Student: One aspartate stands out at this site, a negative charge among alanines and glutamines. It belongs to a DUF4142 domain-containing protein from Cyanophyceae, the target of a 67-residue, three-helix minibinder.

Target sequence: MLKPITLFTAVLVALSTTAGCTTTNQSDQSATQPNETATQTGTTQTYPATPQSTTTPTTQNTTPISNQEFVTQATQGNLAEIELGQLAQKRAASAEVKQYAQQMITDHTQAQNQLKQLAAQKKLTVPQSVGEQNKQVAANLSKLSGADFDRAYMNQMVQDHQKTVSLFQREAEQGQDADLQAFASTKLPTLQQHLQQAQSLADKTTGTTTPSPTTTP

Starting binder: NEELKKELVKAFLKLMRALEKYEGDPEANALKEFAIKIMDASIRPEDDEELKGKIKLFKAILEILKQ

Here is the predicted structure of the unmutated complex.
Amino acid sequence: MLKPITLFTAVLVALSTTAGCTTTNQSDQSATQPNETATQTGTTQTYPATPQSTTTPTTQNTTPISNQEFVTQATQGNLAEIELGQLAQKRAASAEVKQYAQQMITDHTQAQNQLKQLAAQKKLTVPQSVGEQNKQVAANLSKLSGADFDRAYMNQMVQDHQKTVSLFQREAEQGQDADLQAFASTKLPTLQQHLQQAQSLADKTTGTTTPSPTTTP
Amino acid sequence: NEELKKELVKAFLKLMRALEKYEGDPEANALKEFAIKIMDASIRPEDDEELKGKIKLFKAILEILKQ
Repeated sequence: MLKPITLFTAVLVALSTTAGCTTTNQSDQSATQPNETATQTGTTQTYPATPQSTTTPTTQNTTPISNQEFVTQATQGNLAEIELGQLAQKRAASAEVKQYAQQMITDHTQAQNQLKQLAAQKKLTVPQSVGEQNKQVAANLSKLSGADFDRAYMNQMVQDHQKTVSLFQREAEQGQDADLQAFASTKLPTLQQHLQQAQSLADKTTGTTTPSPTTTP
Repeated sequence: NEELKKELVKAFLKLMRALEKYEGDPEANALKEFAIKIMDASIRPEDDEELKGKIKLFKAILEILKQ
């Protein structure tokens, strides 16, 4: 347990020594994630990543992700979450799902705008399309409505954010460009919050048929 | 500048990791939000003096959390 006085004292002392460092308002920002699992569930036994019987810590590839690869994957994820959020505004039944979807639109739009500015400064290409896998996800969700939409959308949000958290963790820790690393590291807490919210809502959207050990009473 | 910003990112990630143990603690959450705002301001180019100050801040907080 952190001591309350120690926390406040540390913050106050640090602010004094940094000569008035002023942070911008913590703004909702978001990142999207290229799907890590949902789009691949059908390609193979999805356990190719698990043939390592040693359960070693996640072996990030030993090569840092390239700047262009990060911008491409982060952009496609942001655009997908904006598009799916807009779809959920029209098709979701639950007010909580619509509220989550609005948060996705807001946060991922802001993240994408920041990322586009960074990419321009670094002469990196920003893709203009969500990519084929994300197009298929949107097409499948467009066929659903009501509770079926809510369940499929929230499950998709869990999968997408699991992948995006991993992508942004890798960029923050192993990226080649410090500004992109700073961007990724700043978005990680928000992406983790998006994932936790998605997991909670996914449990609620299946609450009539699926017990959820993570939901509150 | 590049090296200092990478050092800042490492210090921030260490701080976020150290605060994970206190999930749910309102003071830890406030500290996380404060650190995020500092990092958000650092996404743009900054001079070395600002970066050094932010690094010093995060390291000071980490020292307090060790106690």

How do they meet?

Tutor: The binder's first two helices lie against target residues from Ala172 to Pro189, including that aspartate, Asp179, while its second and third meet the target's hydrophobic N-terminal helix. Every structure here is computed, and every change in binding is a prediction rather than a measurement.

Student: All mutations are in the binder, and the starting design is our running best. What happens with I36A, S42Y and I64M?

Tutor: Predicted binding is weaker. In helix 2, Tyr42 reaches further than serine and hydrogen-bonds to target Asp179, but little Ala36 loses isoleucine's contact with target Pro189. In helix 3, Met64 leaves target Ala10. The lost packing may outweigh the new bond.

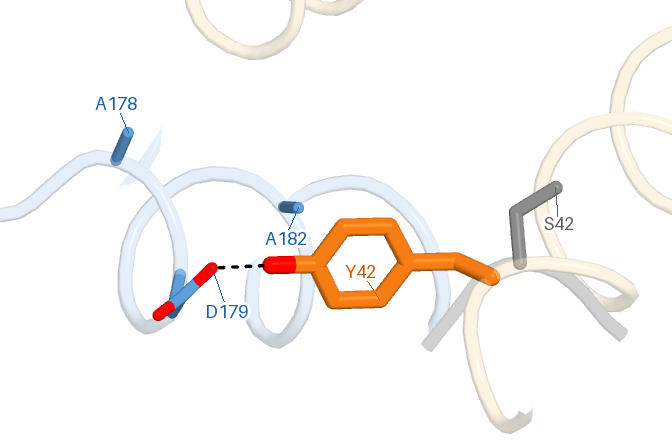
S42Y near Ala178, Asp179 and Ala182, with the old side chain gray, the new one orange and target residues blue. Dashes in these pictures mark polar contacts in a single prediction; the text goes by what most predictions agree on, which may be fewer bonds.

Student: And K6N, E27M and D40T?

Tutor: The modelled interface deteriorates sharply, leaving no reliable placement. Lys6, in helix 1, had hydrogen-bonded to target Gln181 and the backbone of Gly175 and Gln176, a reach asparagine may lack. Helix 2's Glu27 had rested on target Pro4, Leu7 and Phe8, and Asp40 on Thr186, so blame is uncertain.

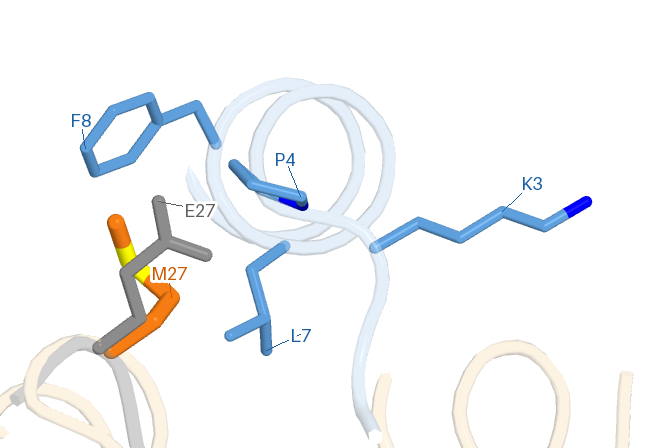
E27M overlaid on the earlier pose, near target Pro4, Leu7 and Phe8.

Student: What about F12L, E27A and K37E?

Tutor: Computed binding goes down. Helix 1's Phe12 lay against target Ser185, which leucine only grazes, and Ala27 loses glutamate's contacts. Position 37 stays clear of the target. Both trimmed side chains may be too short.

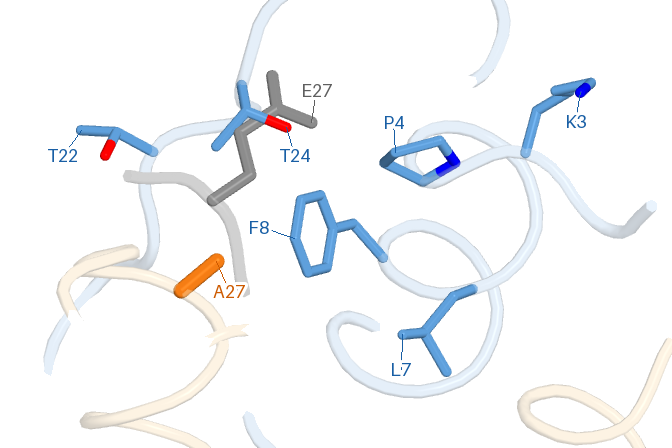
E27A near target Pro4, Leu7 and Phe8.

Student: Next come L13T, E33K and K54R.

Tutor: Predicted affinity is lower. In helix 1, Thr13 hydrogen-bonds to target Ser185 but gives up leucine's packing on Ala172 and Glu173. The other two make no lasting contact. The binder shifts, pulling its loop residue Ile43 off target Leu118 and Phe183, perhaps a poor exchange for one bond.

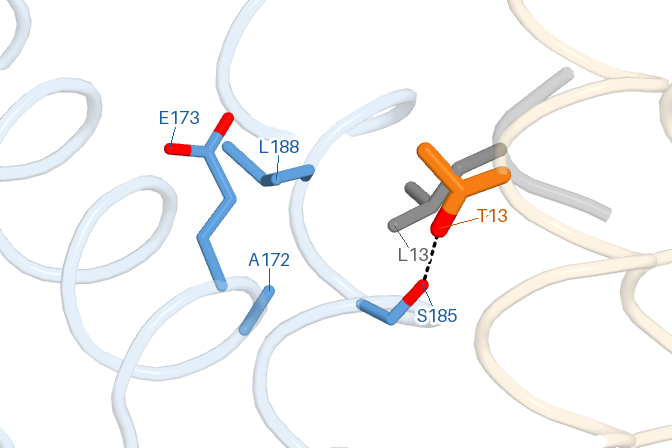
L13T near target Ala172, Glu173 and Ser185.

Student: How do E2R, K6H and E27L fare?

Tutor: Predicted binding is much weaker. Arg2, in helix 1, removes a like-charge pairing with target Asp177 but only brushes Ala178, and Leu27 finds hydrophobic partners in target Leu7, Phe8 and Val11. His6 keeps the Gln181 bond without lysine's backbone bonds or packing, a possible cause.

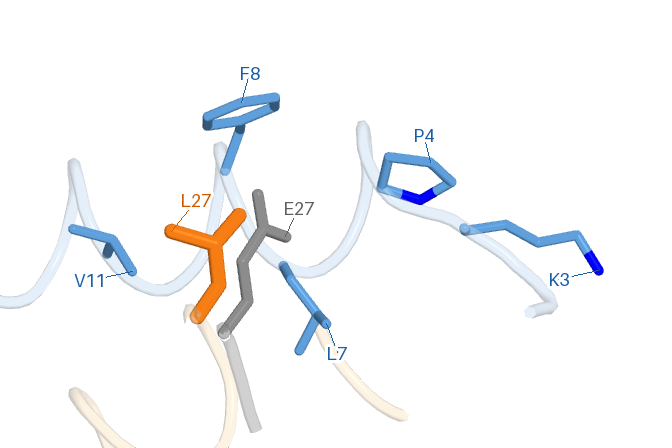
E27L near target Leu7, Phe8 and Val11.

Student: Suppose we make K5Y, K6F and Y22F.

Tutor: Computed binding drops steeply, and the complex becomes uncertain. Helix 1's Lys5 had a salt bridge with target Asp179, and aromatic rings can replace neither that charge nor Lys6's side-chain hydrogen bonds. Loop residue Tyr22, previously against target Leu2, also loses its hydroxyl.

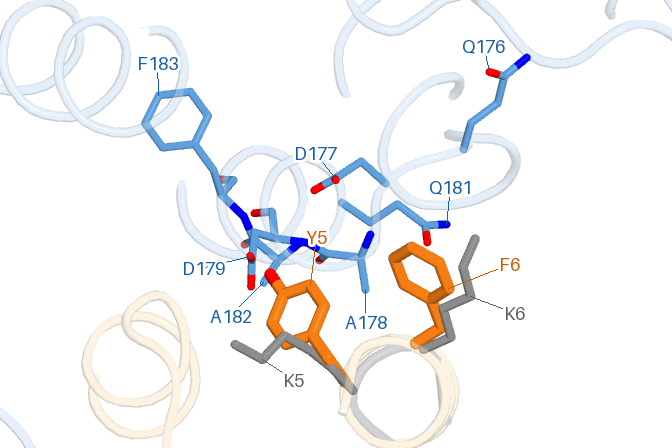
K6F and K5Y overlaid on the earlier pose, near target Gln176, Asp179 and Gln181.

Student: And E27W, E33Q and L57T?

Tutor: Predicted affinity is about unchanged, so the running best stays. Trp27 retains only target Leu7, helix 3's Thr57 keeps target Ala14 but loses Thr18, and position 33 remains free. Binder Ile43 also loses some packing, so the contacts don't explain the tie.

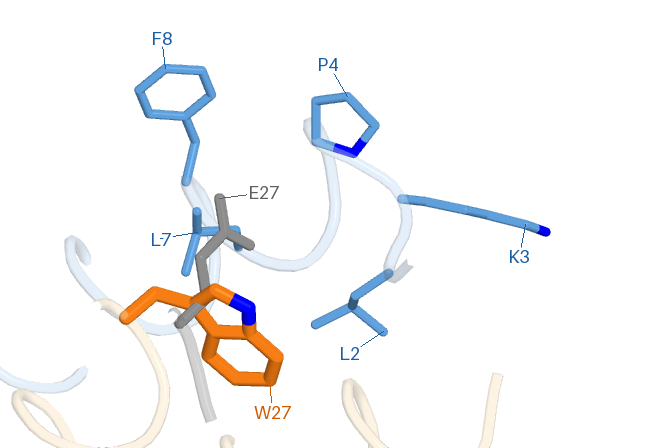
E27W near target Pro4, Leu7 and Phe8.

Student: What do K6R, Y22R and K66N do?

Tutor: The modelled interface deteriorates. Arg6 preserves lysine's hydrogen bonds but not its packing on target Ala178 and Gln181. Arg22 leaves target Leu2 and skims Leu7, while position 66 makes no steady contact. Charge and hydrogen bonding alone may not suffice at position 6.

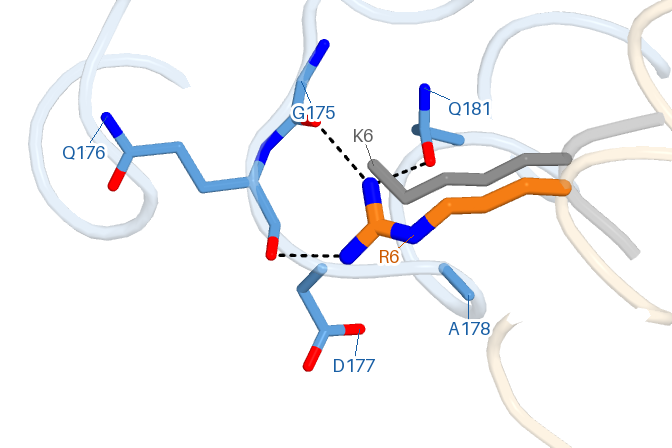
K6R near target Gly175, Gln176 and Gln181.

Student: Then I36F, I38N and L65M?

Tutor: Predicted affinity is far lower, with no trustworthy arrangement. Phe36 could crowd target Pro189, where isoleucine fitted. Ile38 had no steady target contact, so polar asparagine might instead disturb the binder's fold. Leu65, in helix 3, had only grazed target Leu2 and Leu7.

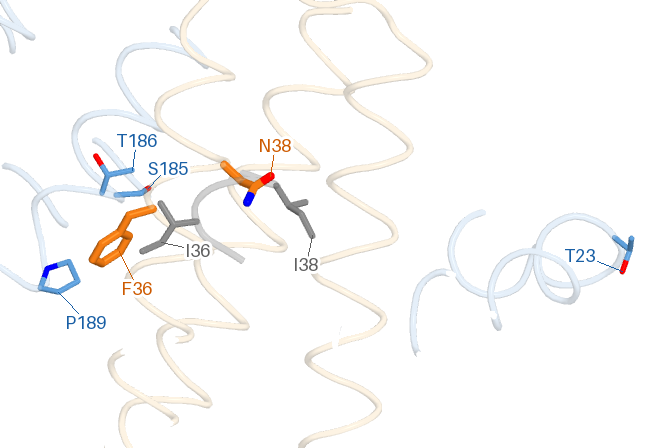
I36F and I38N near target Ser185, Thr186 and Pro189.

Student: How about V9F, F34I and L57K?

Tutor: Computed binding goes down heavily, and the placement is doubtful. Helix 1's Val9 sat against target Gln181 and Ala182, perhaps too tight a space for a ring. Helix 2 loses the ring that met target Leu15, and Lys57 brings charge where leucine met target Ala14 and Thr18.

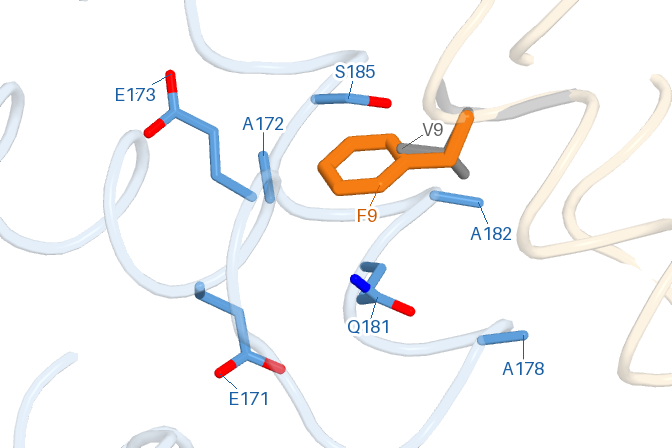
V9F overlaid on the earlier pose, near target Gln181 and Ala182.

Student: What follows from K14R, L19V and K32M?

Tutor: Predicted binding is stronger, making this the running best. Positions 14 and 19 in helix 1 stay off the target, while helix 2's Met32 packs on target Tyr47, where lysine had no partner. The binder shifts, bringing its Met16 onto target Leu188. Added hydrophobic contact may help, though no mutation is isolated.

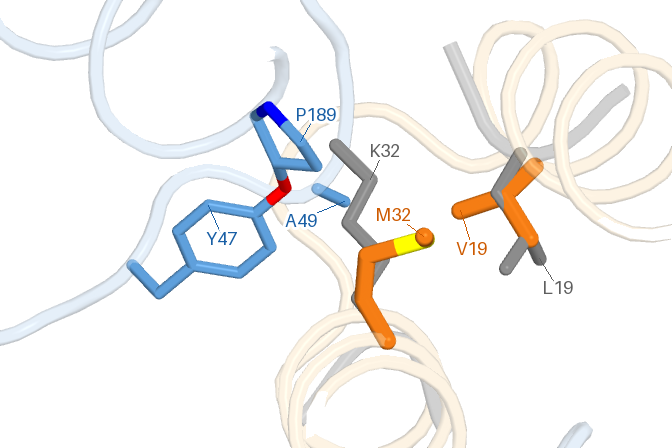
K32M and L19V near target Tyr47, Ala49 and Pro189, with the old binder overlaid on the new pose.

Student: On that design, what about E23P, E33K and L65V?

Tutor: The modelled interface improves, and all three carry forward. Yet loop residue 23 loses target Thr50 and Gln52, binder residues 32 and 33 leave target Tyr47, and Val65 merely keeps target Leu7. Contacts don't explain the gain, though proline might stiffen the loop.

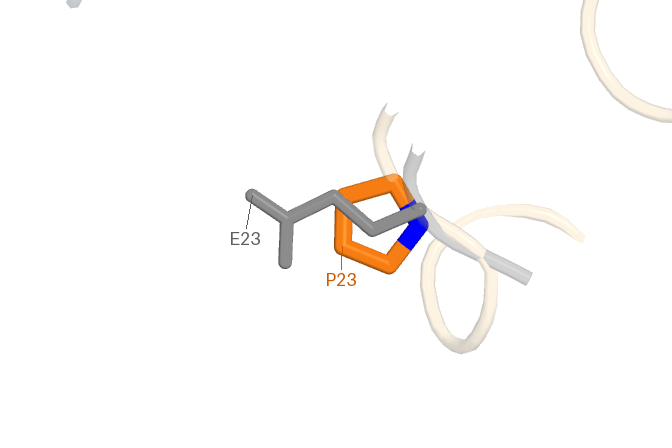
E23P, with the old binder overlaid on the new pose and no target residue close enough to draw.

Student: And M39E, D48N and E49Q?

Tutor: Predicted binding is far weaker, without a dependable pose. Met39 in helix 2 packed on target Ala182 and Thr186, where glutamate could bury an unpaired charge. The two helix 3 positions had no steady target contact.

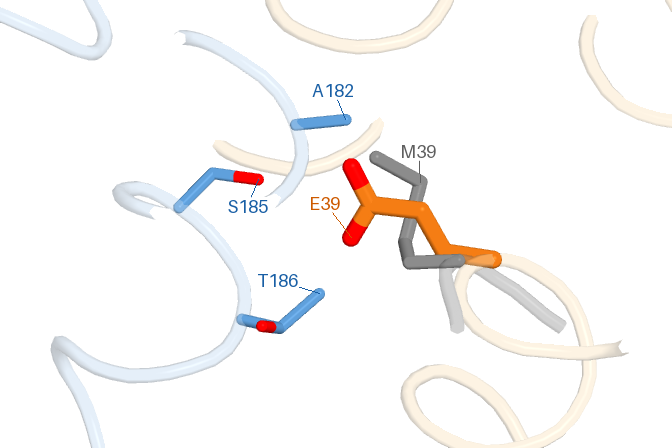
M39E overlaid on the earlier pose, near target Ala182, Ser185 and Thr186.

Student: Now take K6M, Y22A and A28V.

Tutor: Predicted affinity falls a long way, and no convincing complex emerges. In the running best, Lys6 packs on target Ala178 and Gln181, and methionine offers similar length without charge. Tyr22 only brushed target Leu2 and Ala28 had no partner, but changing them could affect the fold.

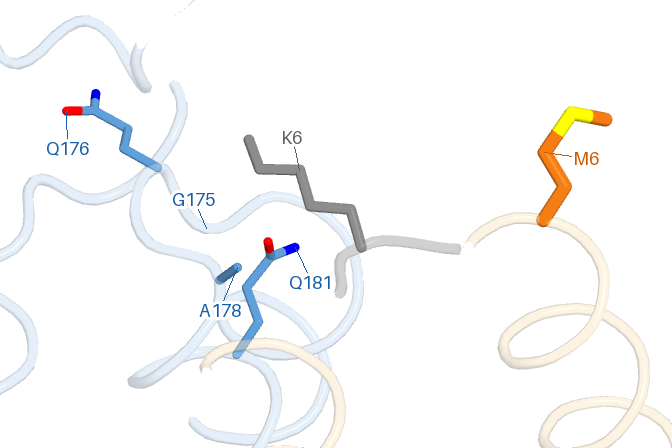
K6M overlaid on the earlier pose, near target Ala178 and Gln181.

Student: What happens with E20Q, N29D and R44G?

Tutor: Computed binding goes up, giving a new running best. Gln20 in helix 1 gains a hydrogen bond to target Gln192, amide meeting amide. Loop residue Arg44 scarcely reached target Asp179, whereas glycine bonds to it through its backbone, perhaps helped by flexibility. Asp29 stays clear of the target.

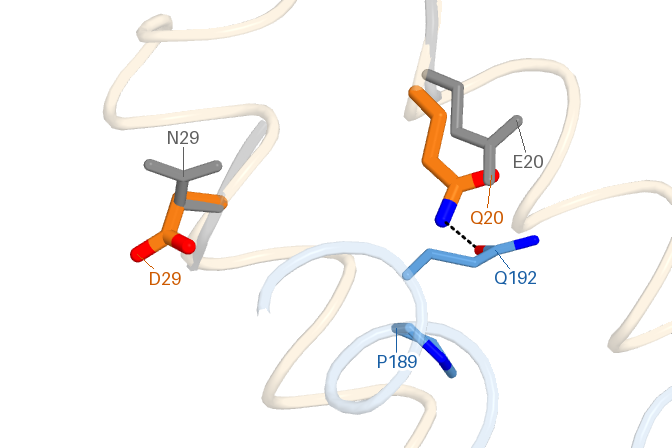
E20Q and N29D near target Pro189 and Gln192, with the old binder overlaid on the new pose.

Student: From there, K5R, P26V and I43F?

Tutor: The modelled interface deteriorates badly. Arg5 keeps the salt bridge with target Asp179 but not the packing, and Phe43 keeps target Ala182 and Phe183 but loses Leu118. Position 26 makes no contact. The larger side chains may displace the binder, whose Lys6 stops packing on target Gln181.

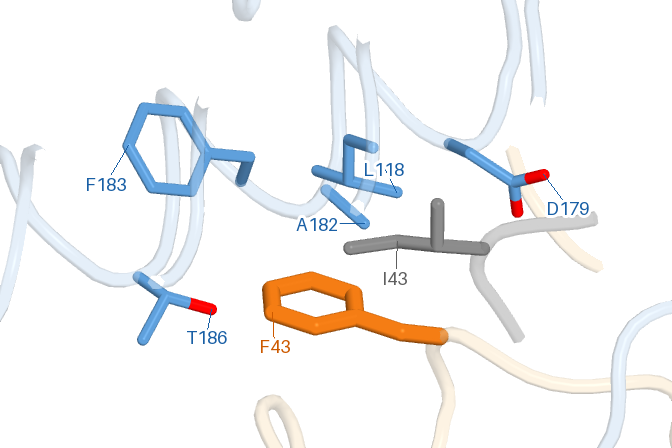
I43F near target Leu118, Ala182 and Phe183.

Student: What of K6N, Y22W and G44R?

Tutor: Predicted binding is much weaker, and the pose is unresolved. Asparagine shortens the side chain that lay on target Ala178 and Gln181, tryptophan enlarges the ring against target Met1, and restoring arginine may cost the backbone bond to target Asp179.

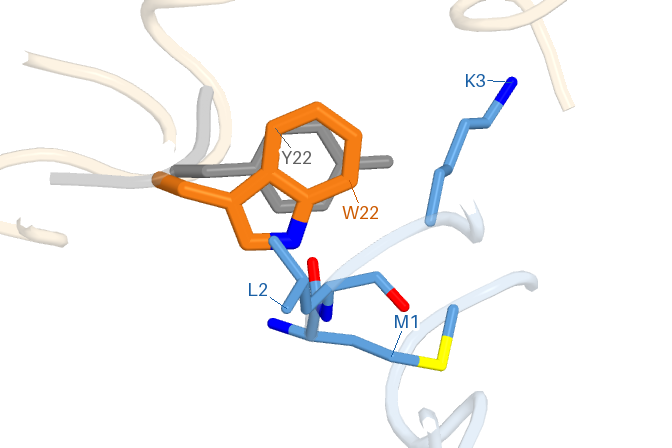
Y22W overlaid on the earlier pose, near target Met1, Leu2 and Lys3.

Student: And F12W, L13Q and I64L?

Tutor: Computed binding goes down markedly. Trp12 adds a hydrogen bond to target Ser185's backbone and packing on Pro189, and Leu64 settles on target Val11, where isoleucine only skimmed Pro4 and Leu7. But polar Gln13 hardly meets target Ala172 and Ser185, suggesting again that leucine's packing matters.

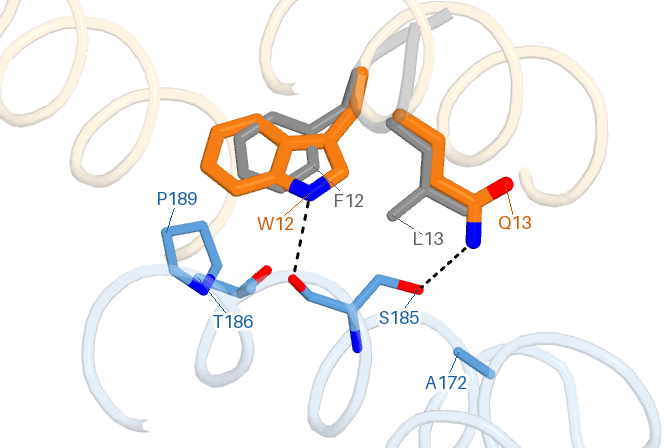
F12W and L13Q near target Ala172, Ser185 and Pro189, with the old binder overlaid on the new pose.

Student: Which design is best overall?

Tutor: The one carrying K14R, L19V, E20Q, E23P, N29D, K32M, E33K, R44G and L65V. Its interface is confidently modelled, and its predicted binding is far stronger than the starting design's.

Final binder: NEELKKELVKAFLRLMRAVQKYPGDPEADALMKFAIKIMDASIGPEDDEELKGKIKLFKAILEIVKQ

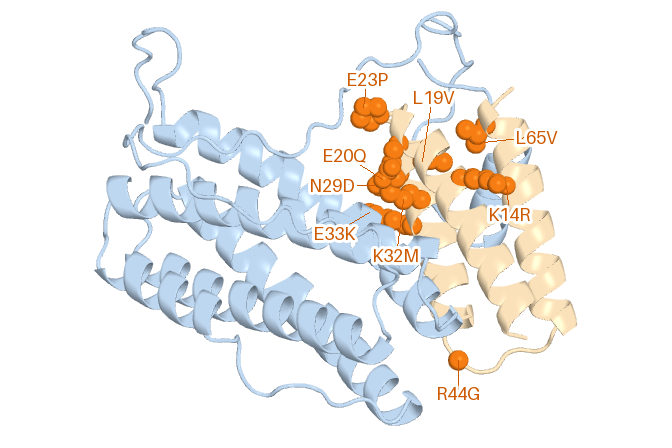
The final complex, target pale blue and binder pale orange, with side chains that differ from the start as orange spheres.

Student: So what does this target want?

Tutor: Mutations came in threes, so individual preferences are inferences. The predictions favor hydrophobic packing along the target helix from Ala182 to Pro189, using binder Val9, Phe12, Leu13, Met16, Met32, Ile36 and Met39. Binder Ile43 spans target Leu118, Ala182 and Phe183, while Leu31 and Phe34 cover the target's N-terminal helix.

Around that packing, they favor binder Lys5 and the Gly44 backbone at target Asp179, Lys6 along target Ala178 and Gln181, and Gln20 at target Gln192. They argue against replacing Lys6, putting polar or charged side chains at binder positions 13 and 39, or fitting larger rings at 9, 12, 36 and 43.